Substitutions in a nanobody designed against SdhE

The surface this nanobody covers on SdhE, an FAD assembly factor from Hyphomicrobiales, centres on a helix with small nonpolar residues at one end and glutamates along its length. Part of the N-terminal helix lies alongside.

Target: MTSSQANLETARKRLTWRASHRGTRELDLVVGGFVRARATAMTVGEIAELEELLELPDDLLQAWLTKSAAVPPEQDSALLQDLLSYRP

Starting nanobody: QVQLQESGGGLVQAGGSLRLSCAASGITSDILVMAWYRQTPGKQRERIAIIIVEVGAKYVDSVKGRFTISRDDAKNTMYLQMNSLIPEDTAVYYCNLKVLDGDSIDEFWGRGTQVTVSS

Here is the predicted structure of the unmutated complex.
Amino acid sequence: MTSSQANLETARKRLTWRASHRGTRELDLVVGGFVRARATAMTVGEIAELEELLELPDDLLQAWLTKSAAVPPEQDSALLQDLLSYRP
Amino acid sequence: QVQLQESGGGLVQAGGSLRLSCAASGITSDILVMAWYRQTPGKQRERIAIIIVEVGAKYVDSVKGRFTISRDDAKNTMYLQMNSLIPEDTAVYYCNLKVLDGDSIDEFWGRGTQVTVSS
Repeated sequence: MTSSQANLETARKRLTWRASHRGTRELDLVVGGFVRARATAMTVGEIAELEELLELPDDLLQAWLTKSAAVPPEQDSALLQDLLSYRP
Repeated sequence: QVQLQESGGGLVQAGGSLRLSCAASGITSDILVMAWYRQTPGKQRERIAIIIVEVGAKYVDSVKGRFTISRDDAKNTMYLQMNSLIPEDTAVYYCNLKVLDGDSIDEFWGRGTQVTVSS
């Protein structure tokens, strides 16, 4: 395992932990489950994109998940749509 | 040690253009994110443009179509081209960098450059 590959593996593990520890059961299950399902196949771009998504306020993420607010087109992405459709 | 230095800010009339630069030094790790933020007094810092590695550029609605983020990897420099400026664009602009450094994602900020748009 190269140093770059070890760095990516560590980043995936840390992202998975952060996604699973949002502080509500619903977010932990949906966001954590989504990230865990992708963990072994995540590219560096997906890791970076998920890190940016996890910096958003949890109430905004929950509003998108429950469809009580629409995702602005400029914030939308294929990865976000996969997250929003994920069923734990 | 990673250091970021913004330049290119200043006073411009509404409708004008500015190009901000952010020179990065001390980069020894993979860059994941390059971003521009702005802040007006009394408000929280707002991310307005971002480049995510392998994904591309994204913008908030208030600047989309007017601002363009770009990078020059040979110079380790990112840019913000600001066109059709309005007084509401007046703020301190900060560049932001996230790098993958061993077992963490490290975040760095520039010191900021003032942009003032007069009507």

All structures and binding effects here come from computer modelling, not experiment. Numbering runs sequentially along each chain, not by an antibody scheme. Every substitution is in the binder, and each mutant is made from and compared with the current lead, initially the starting nanobody.

In CDR2, E54 rests against target V44 and G45 and hydrogen-bonds to the G45 backbone. Does E54Y leave affinity intact?

Prediction: No, affinity drops. The mutant cannot be placed reliably on the target. A bulky ring probably cannot reproduce glutamate's hydrogen bond.

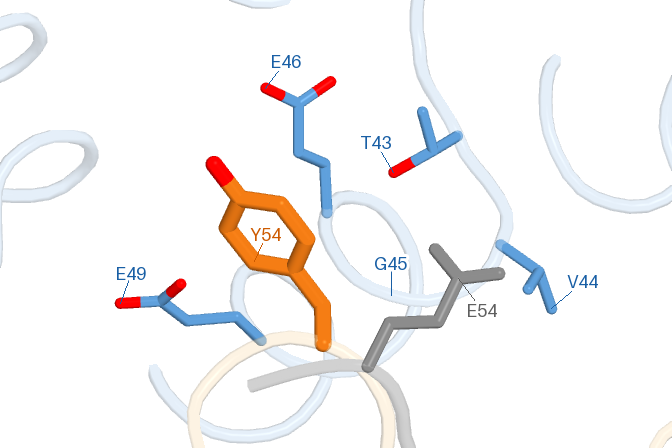
E54Y near target T43, V44, G45, E46 and E49, with the old side chain gray, the new one orange and target residues blue. Each close-up shows one of several predicted models, with close polar atoms joined by dashes; a bond that most other predictions lack is treated as absent in the text.

Next to E54, binder V55 lies against target G45 and E49. Does E54D/V55A leave the target bound more firmly than the current lead does?

Prediction: No, less firmly. No dependable binding position emerges. Aspartate may fall short of the backbone and alanine may cover too little, but their effects cannot be separated.

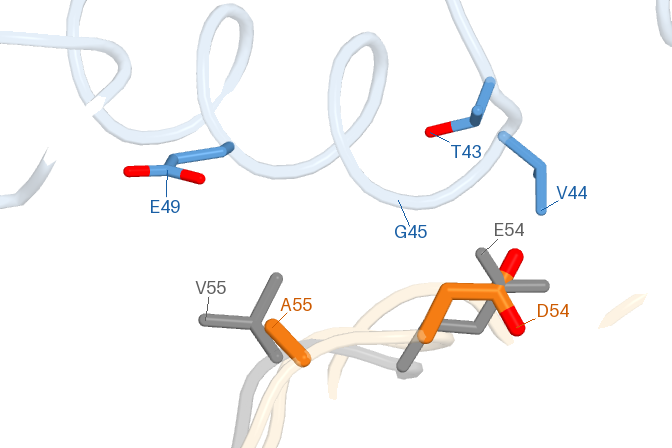
E54D/V55A near target T43, V44, G45 and E49.

V53 in CDR2 makes a nonpolar contact with target V44. Does the V53Y mutant hold on as well as before?

Prediction: No, it holds on less well. Its placement is uncertain, perhaps because tyrosine is too large for this spot.

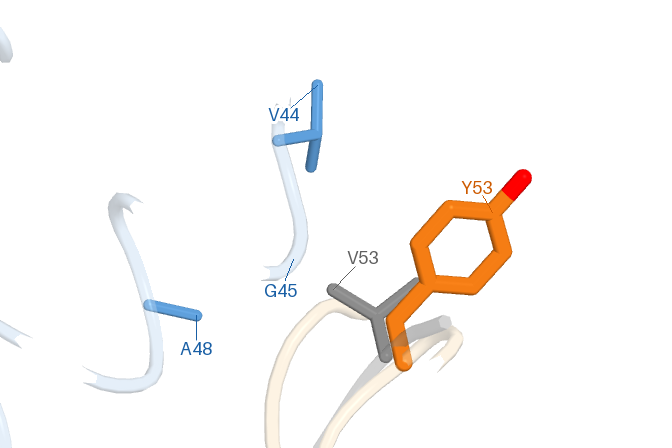
V53Y near target V44, G45 and A48.

In CDR3, D103 leans on target T10 and makes a backbone hydrogen bond with target R14. What does D103G do to affinity?

Prediction: Raises it, and the mutant becomes the current lead. Glycine only grazes the N-terminal helix, but binder S104 now hydrogen-bonds to target R14. Added flexibility may let the loop settle, and shedding a negative charge may suit this acidic target.

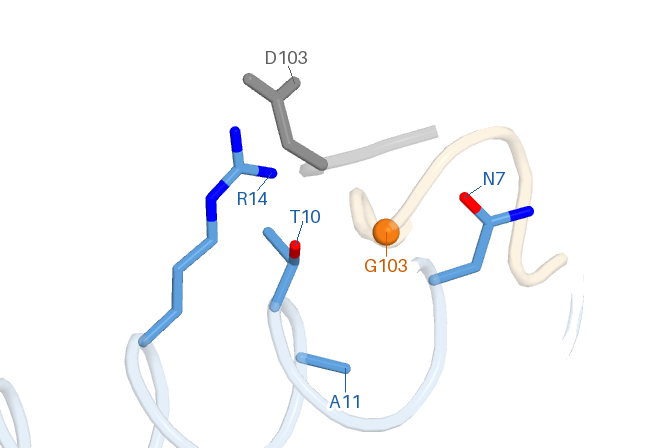
D103G near target N7, T10, A11 and R14.

Further along CDR3, I105 sits against target E51, while E107 has no lasting contact. Does I105L/E107R leave affinity intact?

Prediction: Affinity actually increases, and both substitutions carry forward. L105 still meets target E51, R107 forms a salt bridge with target E55, and binder L32 gains contact with target V44. Reversing a charge beside the glutamates is a plausible cause, though neither substitution is tested alone.

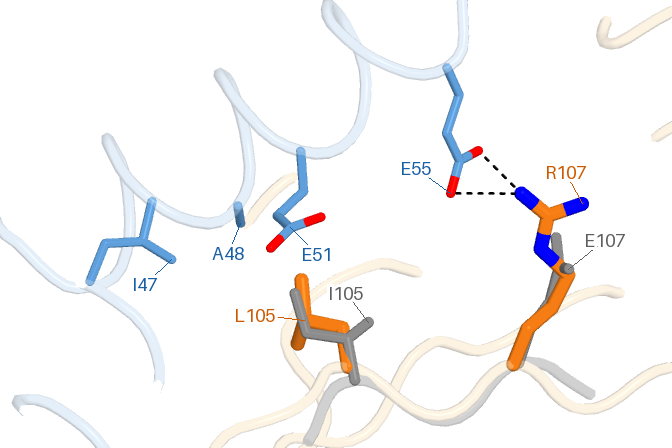
I105L/E107R near target I47, A48, E51 and E55.

G102 in CDR3 just brushes target N7 and T10. Is the target bound more firmly with G102Q?

Prediction: No, about as firmly, so the lead stays. Q102 makes a backbone hydrogen bond with target N7, which seems to add little.

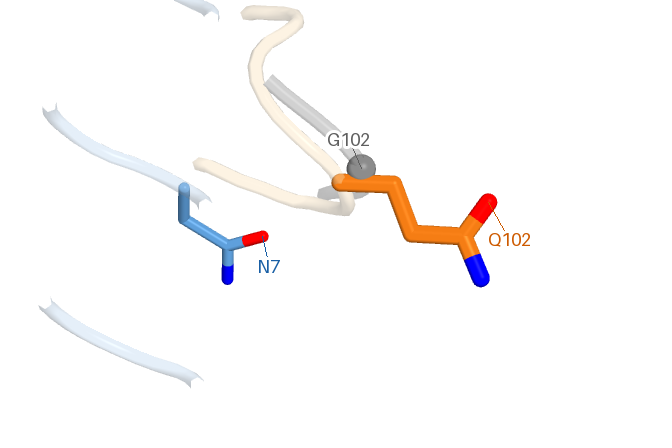
G102Q near target N7.

L100, also in CDR3, lightly touches target N7 and A11. Does the L100Q mutant hold on as well as before?

Prediction: No, far less well. Glutamine keeps only a faint contact with target N7, while binder L32 loses target A48 and binder E54 loses target V44. Leucine may support the surrounding loops in a way a polar side chain cannot.

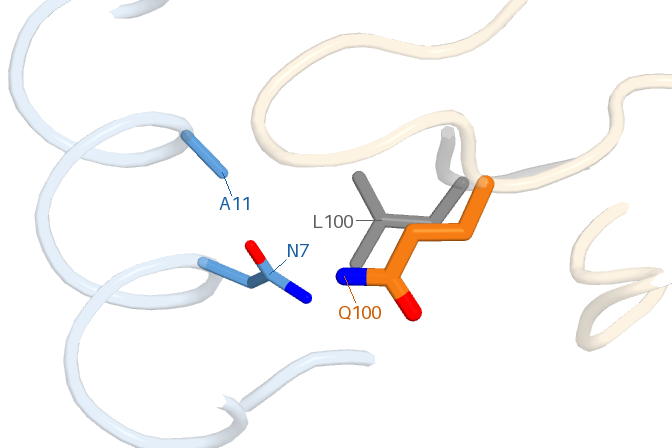
L100Q near target N7 and A11.

I52 in CDR2 lies across target A48 and E49. What does I52T do to affinity?

Prediction: Lowers it sharply. The model finds no trustworthy arrangement for the pair. Smaller, polar threonine probably gives up nonpolar cover at the centre of the site.

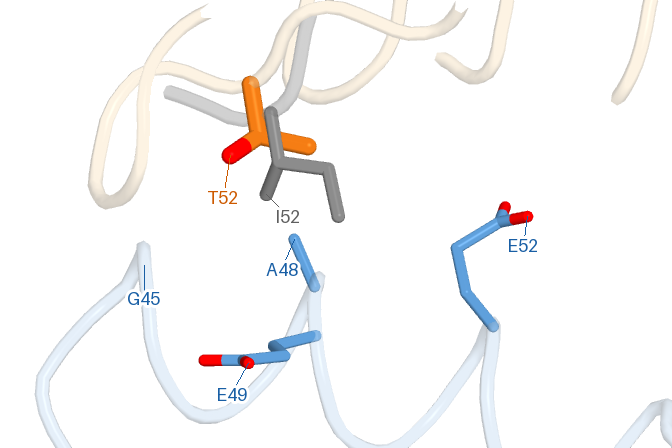
I52T, laid onto the earlier design's pose, near target G45, A48, E49 and E52.

L32 in CDR1 contacts target V44 and A48, and binder V55 contacts target E49. Does L32F/V55G leave affinity intact?

Prediction: No, it drops steeply. F32 keeps leucine's partners and binder L100 settles against target N7, but G55 loses contact and binder K58 loses its salt bridge to target E49. Glycine may loosen CDR2, or phenylalanine may crowd the site.

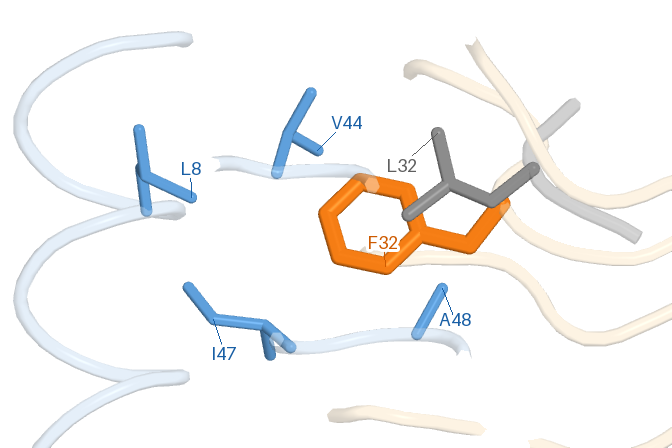
L32F near target L8, V44, I47 and A48.

Back at binder G102, on the fringe of target N7 and T10, does G102L give firmer binding than the current lead?

Prediction: No, about the same. L102 makes a backbone hydrogen bond with target N7 and binder L100 moves against N7, while the K58 bridge to target E49 disappears. Glutamine and leucine fare alike, suggesting this side chain matters little.

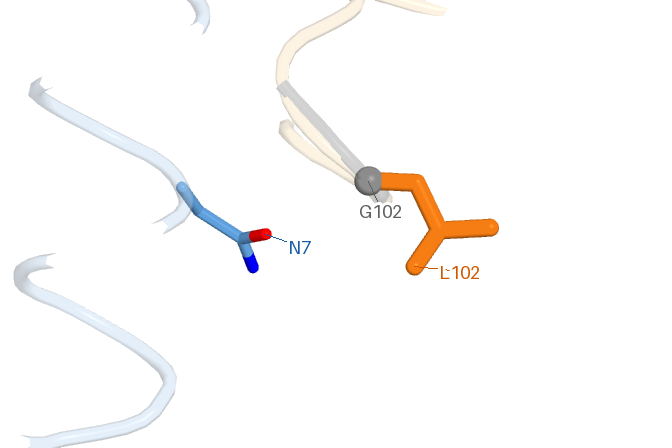
G102L near target N7.

In the current lead, E54 hydrogen-bonds to target T43 and the G45 backbone while resting on V44 and G45. Does E54V hold on as well?

Prediction: No, far less well. Valine only skims target V44 and G45, and its side chain cannot hydrogen-bond. Together with the tyrosine and aspartate mutants, this suggests that both glutamate's reach and its carboxylate matter.

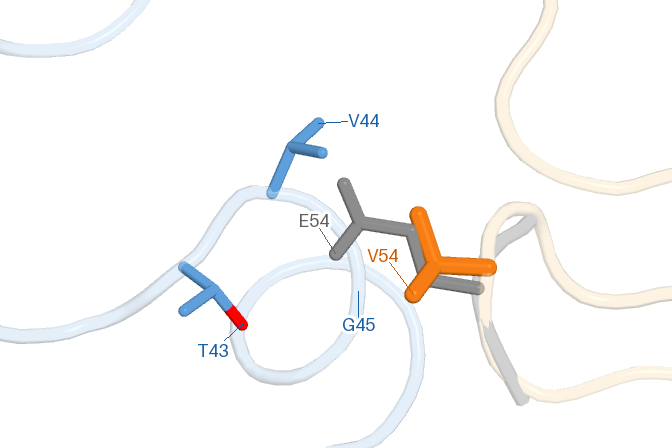
E54V near target T43, V44 and G45.

Y59 in CDR2 makes only glancing contact with target E74. What does Y59H do to affinity?

Prediction: Nothing meaningful, and the lead is unchanged. Histidine is just as peripheral. Binder K58 again loses its bridge to target E49, so that pairing may be dispensable.

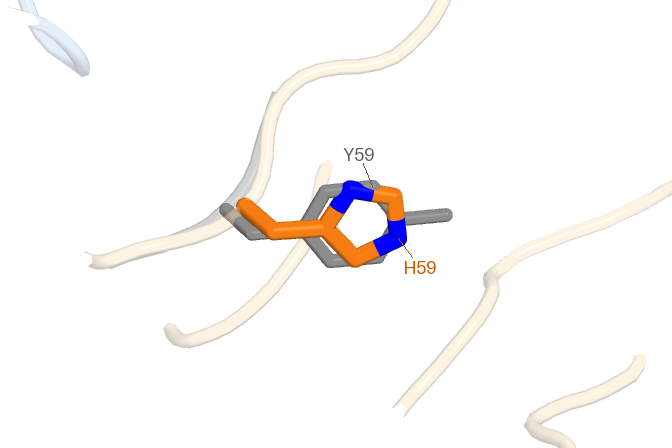
Y59H, with no target residue close enough to draw.

Binder L32 rests on target V44 and A48. Does L32M leave affinity intact?

Prediction: No, affinity drops. Methionine keeps target V44 but loses A48. Leucine's compact, branched shape may fit here better than a flexible chain.

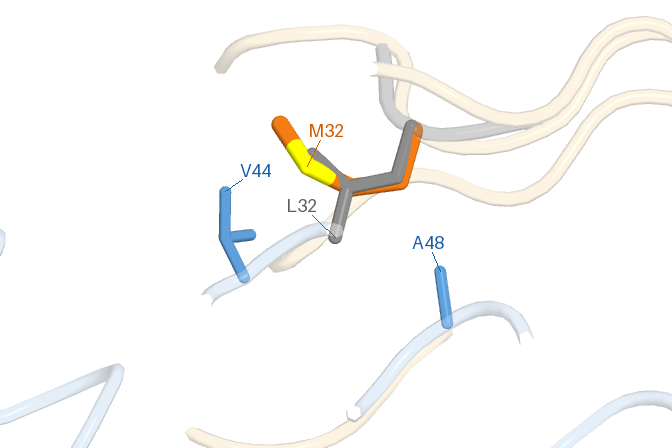
L32M near target V44 and A48.

Binder L105 lies against target E51. Does L105S leave the target bound more firmly?

Prediction: Yes, more firmly, making this mutant the current lead. Serine hydrogen-bonds to target E51, and new salt bridges join binder K98 to target E51 and binder R107 to target E52. A small hydroxyl probably suits the carboxylate and makes room for these charges, outweighing the contacts binder L32 loses with target V44 and A48.

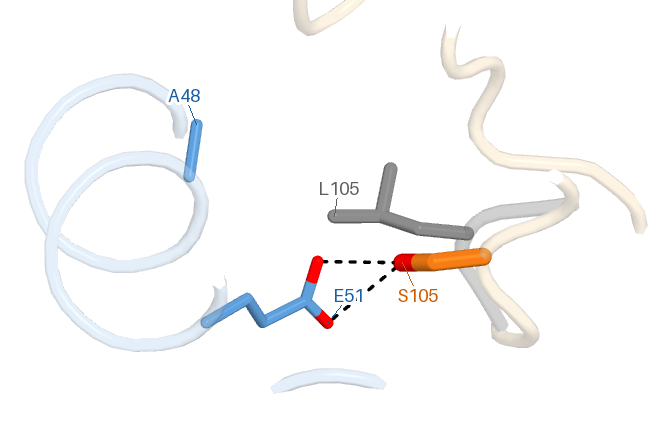
L105S near target A48 and E51.

Binder V53 touches target V44, whereas D101 in CDR3 has no regular partner. Does V53I/D101I hold on as well as before?

Prediction: Yes, about as well, and neither substitution is kept. I53 still meets target V44 and I101 stays clear of the target, so the added nonpolar surface apparently finds nothing new to cover.

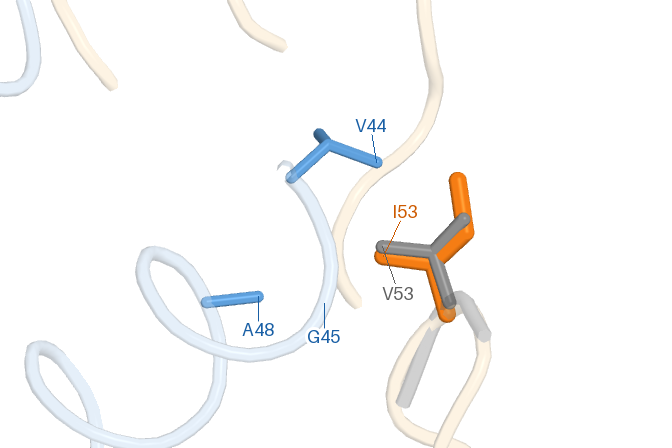
V53I near target V44, G45 and A48.

What does D101I alone, at that non-contacting binder position, do to affinity?

Prediction: Nothing meaningful. Isoleucine again makes no lasting contact, implying that V53I is also roughly neutral. Removing a negative charge seems not to help at every position.

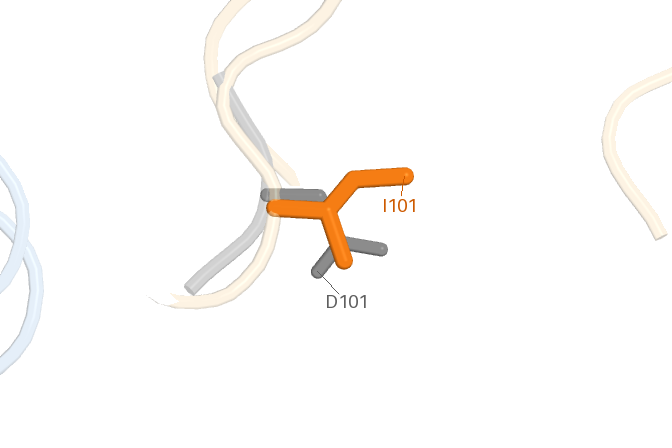
D101I, with no target residue close enough to draw.

V99 in CDR3 has no persistent contact with the target. Does V99S leave affinity intact?

Prediction: No, affinity drops. Serine makes no contact either, but binder S105 loses its hydrogen bond to target E51 and binder K98 nears the like-charged target R18. This happens alongside gains: binder L32 meets target A48, and binder L100 makes a backbone hydrogen bond with target R14. Valine may help hold CDR3 in shape.

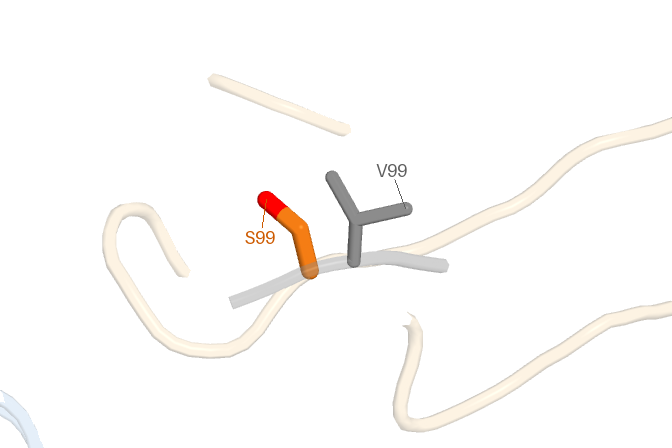
V99S, with no target residue close enough to draw.

With binder V53 against target V44 and binder V99 out of contact, does V53I/V99S bind more firmly than the current lead?

Prediction: No, less firmly. I53 keeps target V44 and S99 finds no partner. V99S is the likely cause, since it lowers predicted affinity alone.

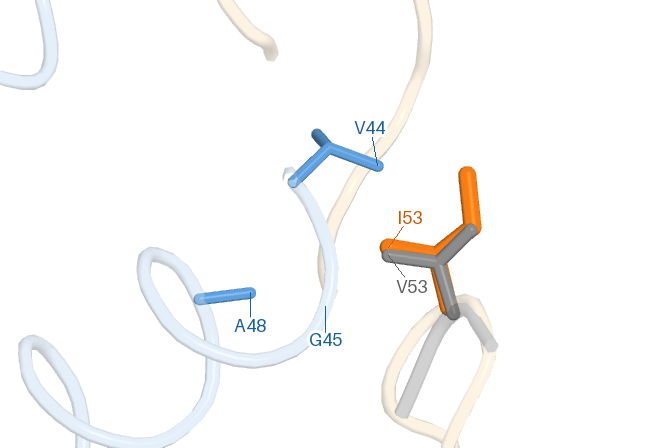
V53I near target V44, G45 and A48.

The best design overall carries D103G/I105S/E107R relative to the start. It is predicted to bind far better, with moderate confidence in the modelled interface.

Final nanobody: QVQLQESGGGLVQAGGSLRLSCAASGITSDILVMAWYRQTPGKQRERIAIIIVEVGAKYVDSVKGRFTISRDDAKNTMYLQMNSLIPEDTAVYYCNLKVLDGGSSDRFWGRGTQVTVSS

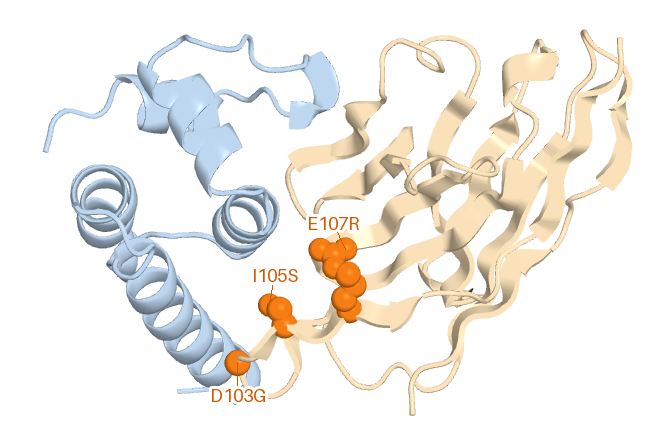
The final complex, with the target pale blue, the binder pale orange and side chains that differ from the start as orange spheres.

What does this target want from a binder? Over target V44, G45, A48 and E49, the predictions favor nonpolar side chains of moderate size: isoleucine at binder position 52, valine or isoleucine at 53 and valine at 55. They also favor glutamate at 54, reaching the target G45 backbone.

Along target E51, E52 and E55, they favor positive charge and a small hydrogen-bond donor, supplied by binder R47, K98, R107 and S105. Binder V33 and I50 also rest against target E52, though like R47 and K98 they are never varied. Near target R14, glycine at binder 103 is preferred, with S104 making the hydrogen bond.

The predictions favor keeping binder L32, V99 and L100 despite their sparse direct contacts, while binder positions 59, 101 and 102 tolerate the substitutions tried. They argue against tyrosine at 53, replacing E54, and polar side chains at 52, 99 or 100.